Designing a minibinder against the ribonuclease VapC

A phenylalanine on one of the helices of the ribonuclease VapC marks the site explored here, a patch of leucines edged by charged side chains. The binder is a helical protein of 92 residues.

Target sequence: MNGVFFDSSVFLDFLEGKERAKRLLESYSGPEGCINDIVFSEVLFVYIKAETGKKSYELKKQPELVKSVELSDIVELLGRYRTLDLGEAVTREAEGLITKYGLLPNDALIAATCKHHGIKKIATFDADFERVDFLEVVTSG

Starting binder: ETERDRLLESLRNLLDNIRINLIFLRVLRRKASSSPSFFSFLSSSRSSLSSLFDRAESFLEKGDASEYDDILSKFRDNVERYLAIIAAFERQ

Predicted complex (target, then binder):
């Protein structure tokens, strides 16, 4: 399968107004780009913390503040691309990738999603993916 | 038939690029203190693109090729305006 998986760091840099992230996201069409629910969750969580200026434990105590965050732009951006399924096979592969490459669990689930769905390219600014030998790291369009 | 498929793909790609640039402009506006004239210009440009999106969706649904060149021309004009806004904003 041809395509590119977008890691959370690309979306987070886009939301910081960094043009390199914009160009990277632009260089792949909606059908060519993909994410998973790990990326969705990570991006939304960091975005809510950034927009409110609050830490996780503070947000847990203030649901009305969380409700006030406008999410349409970030959800629209993430929705441009395909969402690849996690599922049992992906989570089993992630366990092996933690052991083999020393990836933390979310990165392992991202790499496992790529491997399971035949995605060979990952767009990321996280150097940890460079040691994953079945992935080609792309940082520009 | 093949010509129609190329036109539709071209229009979809143009719409996708305009959509991501509109999101980016909204990101830049939220991060910076925008002047009233800059904000007014962004709002006017967004309204113009909203109408063009409606026309493009109607074209994709009905396949009326007579509007294709006008839709593309107007989208390109709006993309150029948005790129100029981005460049001006980045100089601040």
């Amino acid at each position: 399968m041809n395509g590119v998986f977008f890691d959370s760091s690309v979306f987070l840099d886009f939301l910081e107004g960094k043009e390199r992230a914009k160009r990277l996201l632009e260089s792949y069409s909606g059908p060519e780009g993909c994410i998973n629910d790990i990326v969705f969750s990570e991006v939304l969580f960091v975005y809510i913390k950034a927009e409110t200026g609050k830490k996780s434990y503070e947000l847990k105590k203030q649901p009305e503040l969380v409700k006030s965050v406008e999410l349409s732009d970030i959800v629209e951006l993430l929705g441009r691309y395909r969402t690849l399924d996690l599922g049992e096979a992906v989570t089993r592969e992630a366990e092996g990738l933690i052991t083999k490459y020393g990836l933390l669990p979310n990165d392992a689930l991202i790499a496992a999603t790529c491997k399971h769905h035949g995605i060979k390219k990952i767009a990321t600014f996280d150097a940890d993916f460079e040691r994953v030998d079945f992935l080609e790291v792309v940082t520009s369009g | 038939e093949t010509e129609r498929d190329r036109l539709l793909e071209s229009l979809r790609n143009l719409l996708d690029n305009i959509r991501i640039n509109l999101i980016f402009l909204r990101v830049l506006r939220r991060k910076a203190s925008s002047s009233p004239s800059f904000f007014s210009f962004l709002s006017s440009s967004r309204s113009s693109l909203s109408s063009l999106f409606d026309r493009a969706e109607s074209f994709l649904e009905k396949g009326d090729a007579s509007e294709y060149d006008d839709i593309l021309s107007k989208f390109r004009d709006n993309v150029e305006r948005y790129l100029a806004i981005i460049a001006a904003f980045e100089r601040q």

The structures are computed, and every effect on binding is a prediction from the modelled interface, with nothing measured.

At the start, binder I20, I23 and F24, all on the first helix, gather around target F14. Binder N21 hydrogen-bonds to target K22 and E26, and binder R26 forms salt bridges with target D73 and E76. Each candidate makes substitutions in the working design, the best binder so far, and is compared with it. Substituted positions lie on the binder's first helix unless stated otherwise.

Candidate 1. I to V at position 20, with E to L at position 90 on the third helix, is predicted to leave binding about the same. Isoleucine packs against target F14, L25, E26, L77 and R80, whereas the shorter valine keeps only F14 and R80. Leucine removes a negative charge near target E19 but finds no lasting contact, and binder R26 loses its salt bridge to target E76. Losses and gains may cancel. The working design stays.

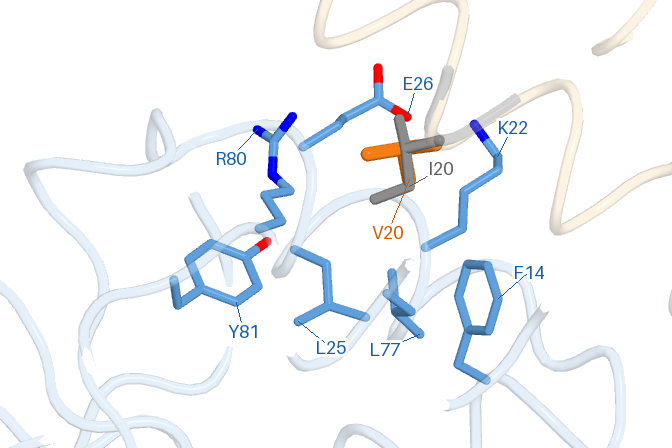
I to V at position 20 near target F14, L25, L77 and R80, with the old side chain gray, the new one orange and target residues blue. Throughout, dashed lines are the polar contacts of just the one model drawn; some don't hold up in repeat predictions, and the text doesn't count them.

Candidate 2. R to F at position 19 and I to K at position 20 together are predicted to diminish binding. The arginine only grazes target E76, but the isoleucine sits among target F14, L25 and L77, where a charge is probably unwelcome. The variant cannot be placed reliably, so its contacts are unknown, and the pair is dropped.

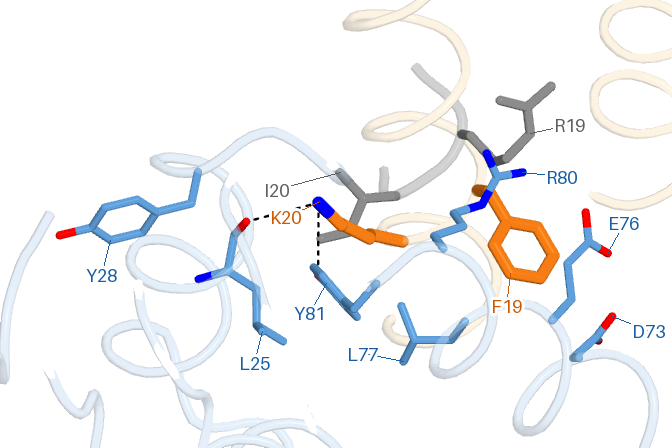
R to F at position 19 and I to K at position 20, near target L25, E76, L77 and R80.

Candidate 3. With F to L at position 24 and L to W at position 28, predicted binding diminishes. The phenylalanine ring lies against target F14, G17, K18 and K22, while L28 just brushes target G17. No dependable binding geometry emerges, and either the lost ring or the bulky tryptophan could be responsible.

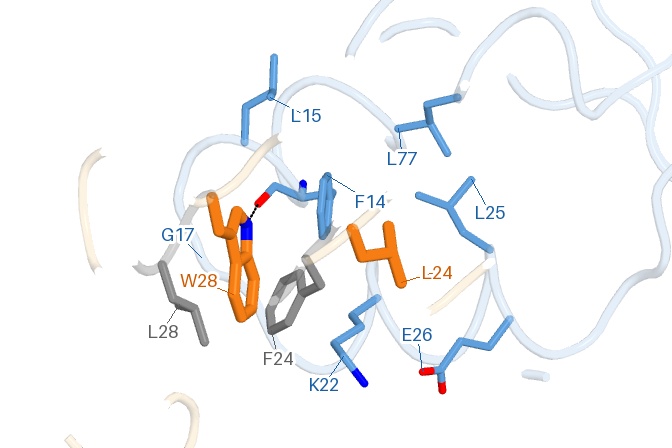
F to L at position 24 and L to W at position 28, near target F14, L15, G17 and K22.

Candidate 4. I to S at position 23 is predicted to diminish binding. Isoleucine rests on target F14 and L77 and alongside target D73 and E76. The variant's placement is uncertain, but a small, polar serine would likely leave that nonpolar surface poorly covered.

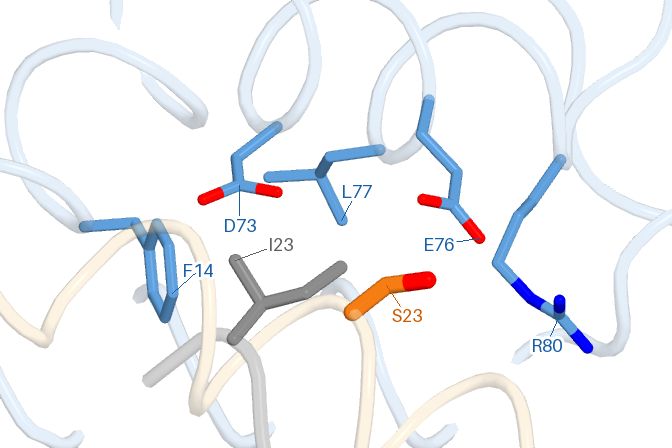
I to S at position 23, near target F14, D73, E76 and L77.

Candidate 5. F to L at position 24, this time alone, diminishes predicted binding. The complex again has no reliable arrangement. Leucine is still hydrophobic, which suggests that shape matters: a flat ring can meet target F14 and lie over the loop at target G17 and K18 as a branched side chain may not.

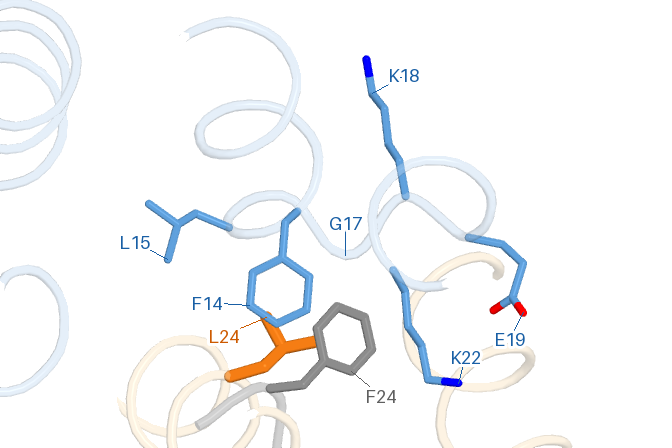
F to L at position 24, near target F14, G17, K18 and K22.

Candidate 6. N to L at position 21 and F to Y at position 24 are predicted to diminish binding. Leucine cannot make the asparagine's hydrogen bonds to target K22 and E26, and tyrosine adds a hydroxyl to a ring packed against the target. Either could matter, and the modelled complex is too uncertain to separate them.

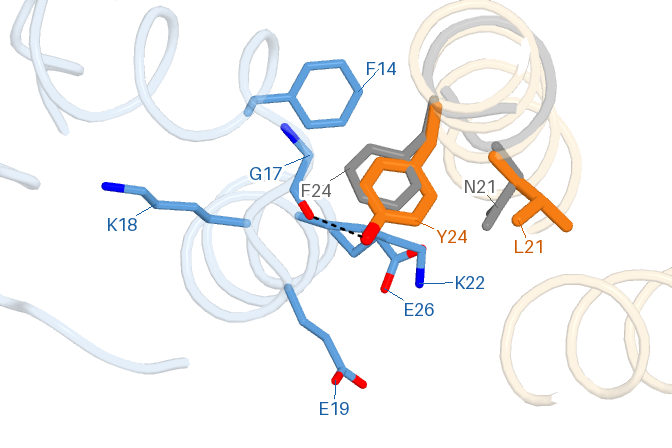
N to L at position 21 and F to Y at position 24, near target F14, K18, K22 and E26.

Candidate 7. For I to K at position 23, the prediction is diminished binding. Lysine might seem suited to target D73 and E76, but the isoleucine it replaces also covers target F14 and L77, and the variant finds no convincing fit. Taken with serine, this suggests the position needs nonpolar bulk.

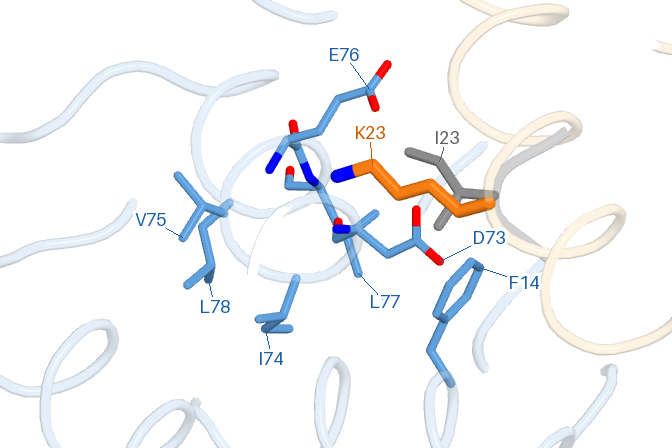
I to K at position 23, with the variant laid onto the earlier design's pose near target F14, D73, E76 and L77.

Candidate 8. L to P at position 28, combined with K to R at position 31, is predicted to diminish binding. The lysine packs against target E16, and arginine retains its charge. Proline lacks the backbone hydrogen a helix needs, making it the likelier culprit, although the pairing and an unresolved binding geometry leave that open.

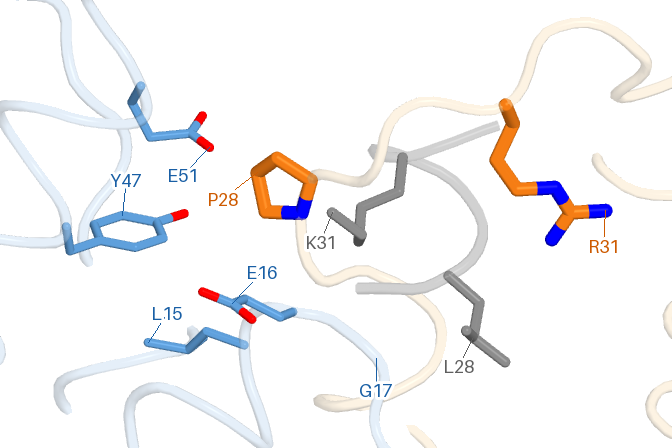
L to P at position 28 and K to R at position 31, with the variant laid onto the earlier design's pose near target L15, E16 and G17.

Candidate 9. On its own, I to K at position 20 diminishes predicted binding. No trustworthy placement results. Burying a charge against target F14, L25 and L77 would be costly, and the lysine alone could account for the outcome of candidate 2.

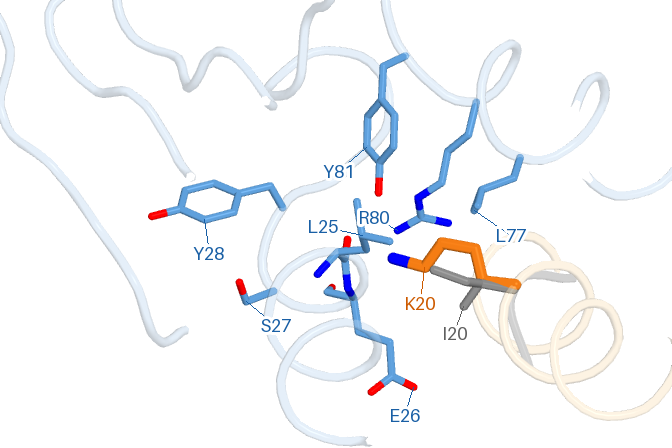
I to K at position 20, with the variant laid onto the earlier design's pose near target L25, E26, L77 and R80.

Candidate 10. I to Y at position 20 and L to Q at position 28 are predicted to diminish binding. Tyrosine may be too large for the isoleucine's place between target F14, L25 and L77. Glutamine changes a residue with only a glancing contact, but with the complex poorly defined, neither can be singled out.

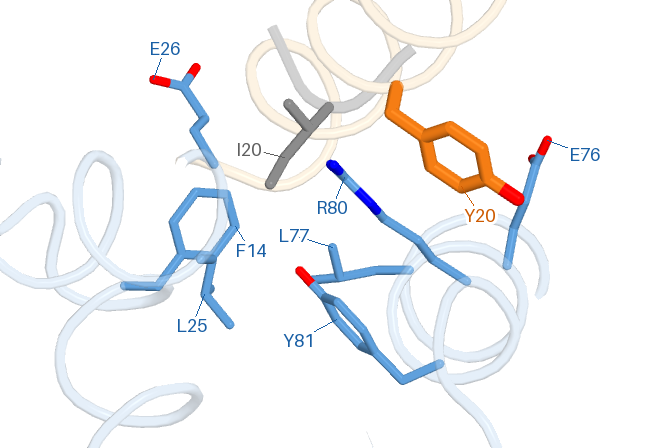
I to Y at position 20, near target F14, L25, L77 and R80.

Candidate 11. Predicted binding diminishes with I to E at position 20. Glutamate could in principle pair with target R80, yet no reliable complex appears. Both charges now fare poorly here, probably because the surface the isoleucine covers is largely nonpolar.

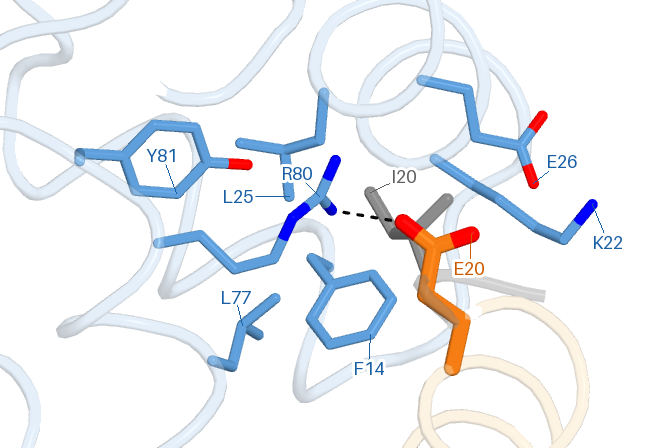
I to E at position 20, near target F14, L25, E26 and R80.

Candidate 12. E to N at position 90, on the third helix, is predicted to leave binding essentially unchanged. It removes the like charge near target E19, though the variant's placement is doubtful. As in candidate 1, relieving that repulsion brings no evident benefit. The starting binder remains the working design.

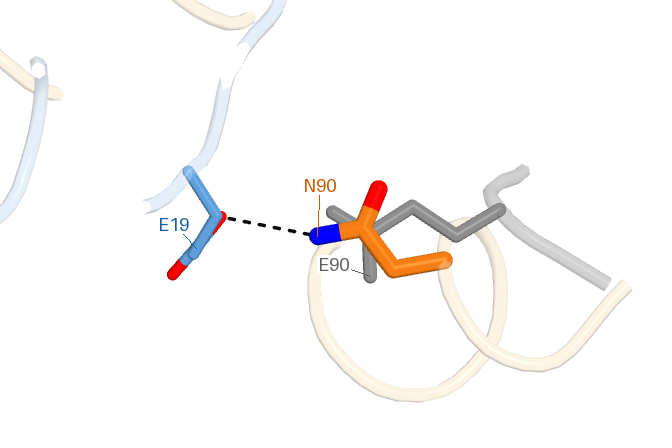
E to N at position 90, near target E19.

Candidate 13. N to S at position 13 and R to N at position 26 are predicted to boost binding greatly. N13 only skims target S29, and serine makes no persistent contact. At position 26, salt bridges to target D73 and E76 give way to a hydrogen bond with D73. Binder L83, on the third helix, now packs against target E19, while binder I20 leaves target L77. These contacts do not readily explain so large a gain, and neither substitution can claim it alone. Both enter the working design.

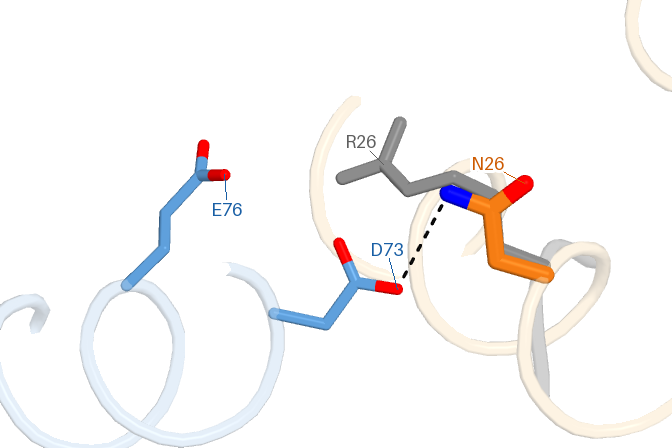
R to N at position 26, near target D73 and E76.

Candidate 14. D to T at position 16 is predicted to boost binding. Aspartate forms a hydrogen bond with target R80 that involves the backbone, whereas threonine packs against target S29 and R80. Binder N17 gains a hydrogen bond to target S29, and binder R19 now packs on target L77 and forms a salt bridge with target D73. In exchange, binder I20 loses target R80, binder I23 loses target E76, and binder N26 gives up its hydrogen bond. The compact, uncharged threonine seems to let the helix settle differently. It joins the working design.

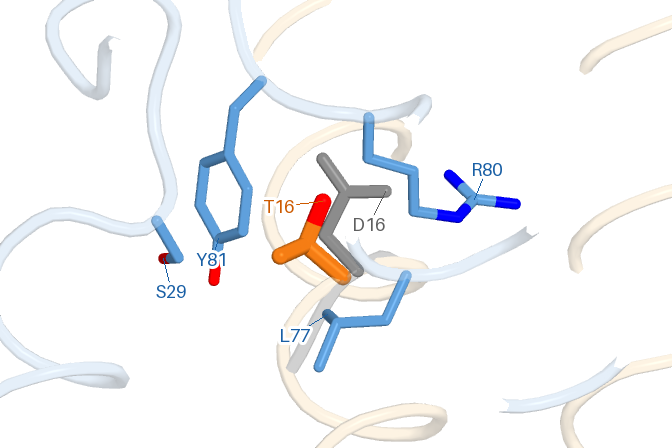
D to T at position 16, with the old binder laid onto the new pose near target S29, L77, R80 and Y81.

Candidate 15. R to F at position 12, with R to L at position 19, sharply diminishes predicted binding. R12 hardly reaches target R80, while phenylalanine packs on target G30, P31 and R80, with a backbone hydrogen bond to R80. Leucine packs on target E76, L77 and R80 but forfeits the arginine's salt bridges to target D73 and E76. Binder F53, on the second helix, parts from target R80, and binder L83 from target E19. The added packing apparently cannot offset these losses.

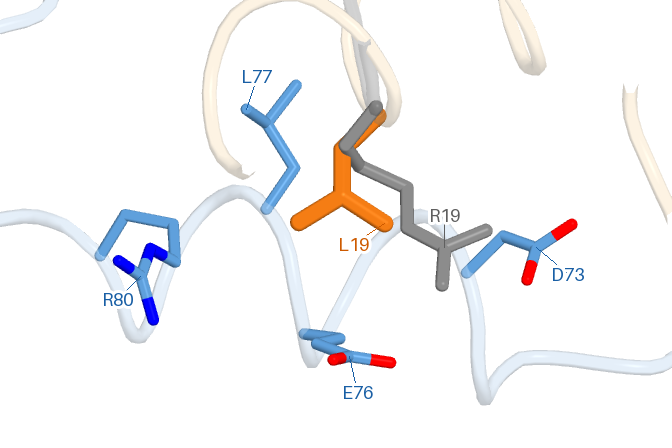
R to L at position 19, near target D73, E76, L77 and R80.

Candidate 16. N to L at position 21 and F to Y at position 24, now made in the current working design, are predicted to diminish binding greatly. The hydrogen bonds to target K22 and E26 are again at stake, as is a ring that now also touches target E19. The variant cannot be placed with confidence, and the two effects remain entangled.

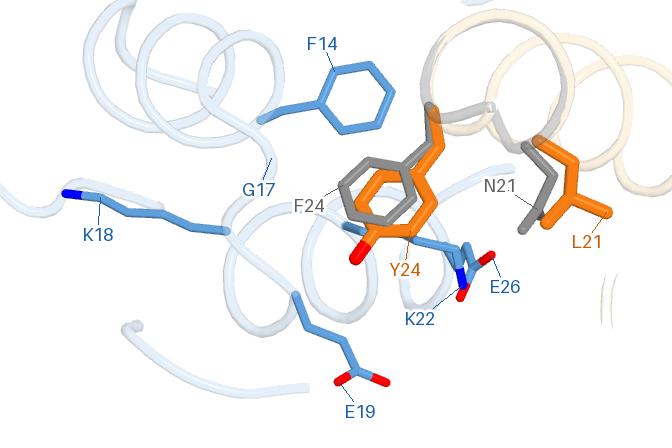
N to L at position 21 and F to Y at position 24, near target F14, E19, K22 and E26.

Candidate 17. R to L at position 19 alone is predicted to diminish binding steeply. Leucine again packs on target E76, L77 and R80. Binder N26 and S43 gain hydrogen bonds to target E51 and D73 respectively, while binder N17 loses its packing on target E26 and binder L83 leaves target E19. Arginine probably suits this spot because its stem covers target L77 while its charged tip pairs with target D73 and E76, and leucine can do only the first job.

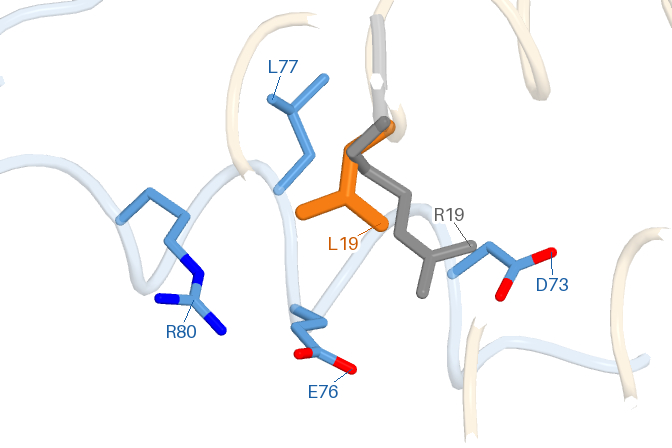
R to L at position 19, near target D73, E76, L77 and R80.

Candidate 18. Pairing R to L at position 19 with N to K at position 26 greatly diminishes predicted binding. Lysine forms a salt bridge to target D73, which the asparagine scarcely touches, and leucine packs on target D73, E76, L77 and R80. The same contacts of binder N17 and L83 disappear. A positive charge supplied from position 26 does not appear to replace the one at position 19.

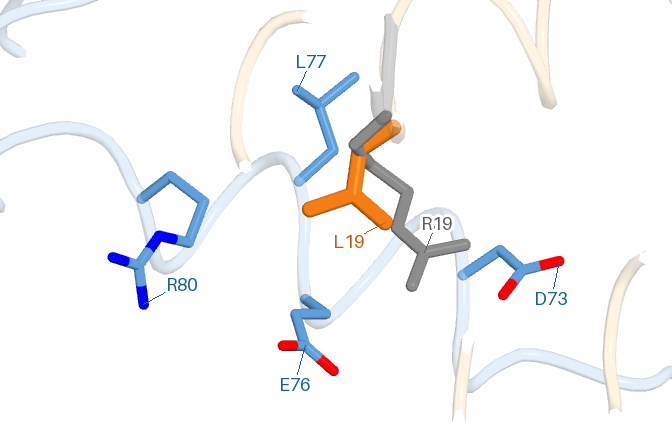
R to L at position 19, near target D73, E76, L77 and R80.

Candidate 19. N to K at position 26 by itself is predicted to diminish binding strongly. Lysine gains the salt bridge to target D73, but binder R19 loses its own, and binder F53 and L83 come away from target R80 and E19. A long, positive side chain here may compete with R19, which would also fit the gain when R26 is replaced in candidate 13.

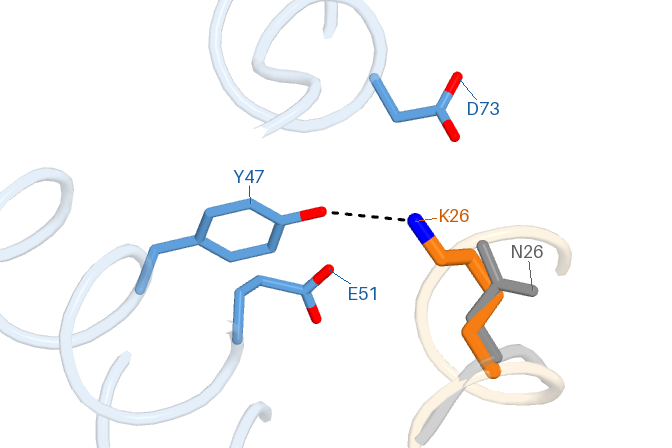
N to K at position 26, near target Y47, E51 and D73.

The best design overall is candidate 14, which carries N to S at position 13, D to T at position 16 and R to N at position 26. Its interface is modelled with confidence, and it is predicted to bind far better than the starting binder.

Final binder: ETERDRLLESLRSLLTNIRINLIFLNVLRRKASSSPSFFSFLSSSRSSLSSLFDRAESFLEKGDASEYDDILSKFRDNVERYLAIIAAFERQ

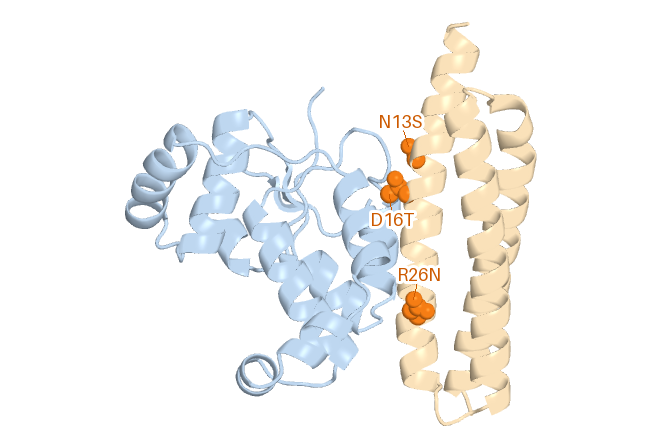
The final complex, with the target pale blue, the binder pale orange and the side chains that differ from the start as orange spheres.

The predictions favor a hydrophobic core around target F14, with isoleucine at binder positions 20 and 23 and phenylalanine at 24. Valine at 20 appears tolerable, though it is seen only alongside another substitution. They disfavor either charge at 20, serine or lysine at 23, and leucine at 24.

Around that core, they favor threonine at binder position 16 against target S29 and R80, and arginine at 19 to span target L77, D73 and E76. Position 26 does best with a short, neutral asparagine, seen here with serine at 13. Binder N21 is worth retaining for its hydrogen bonds, although it is never changed alone. Binder R30 and R46 add salt bridges to target E51 and D73, but their importance is untested. The predictions warn against trading the charge of binder R19 for hydrophobic packing, and against a lysine at 26 that wins a salt bridge at the expense of R19.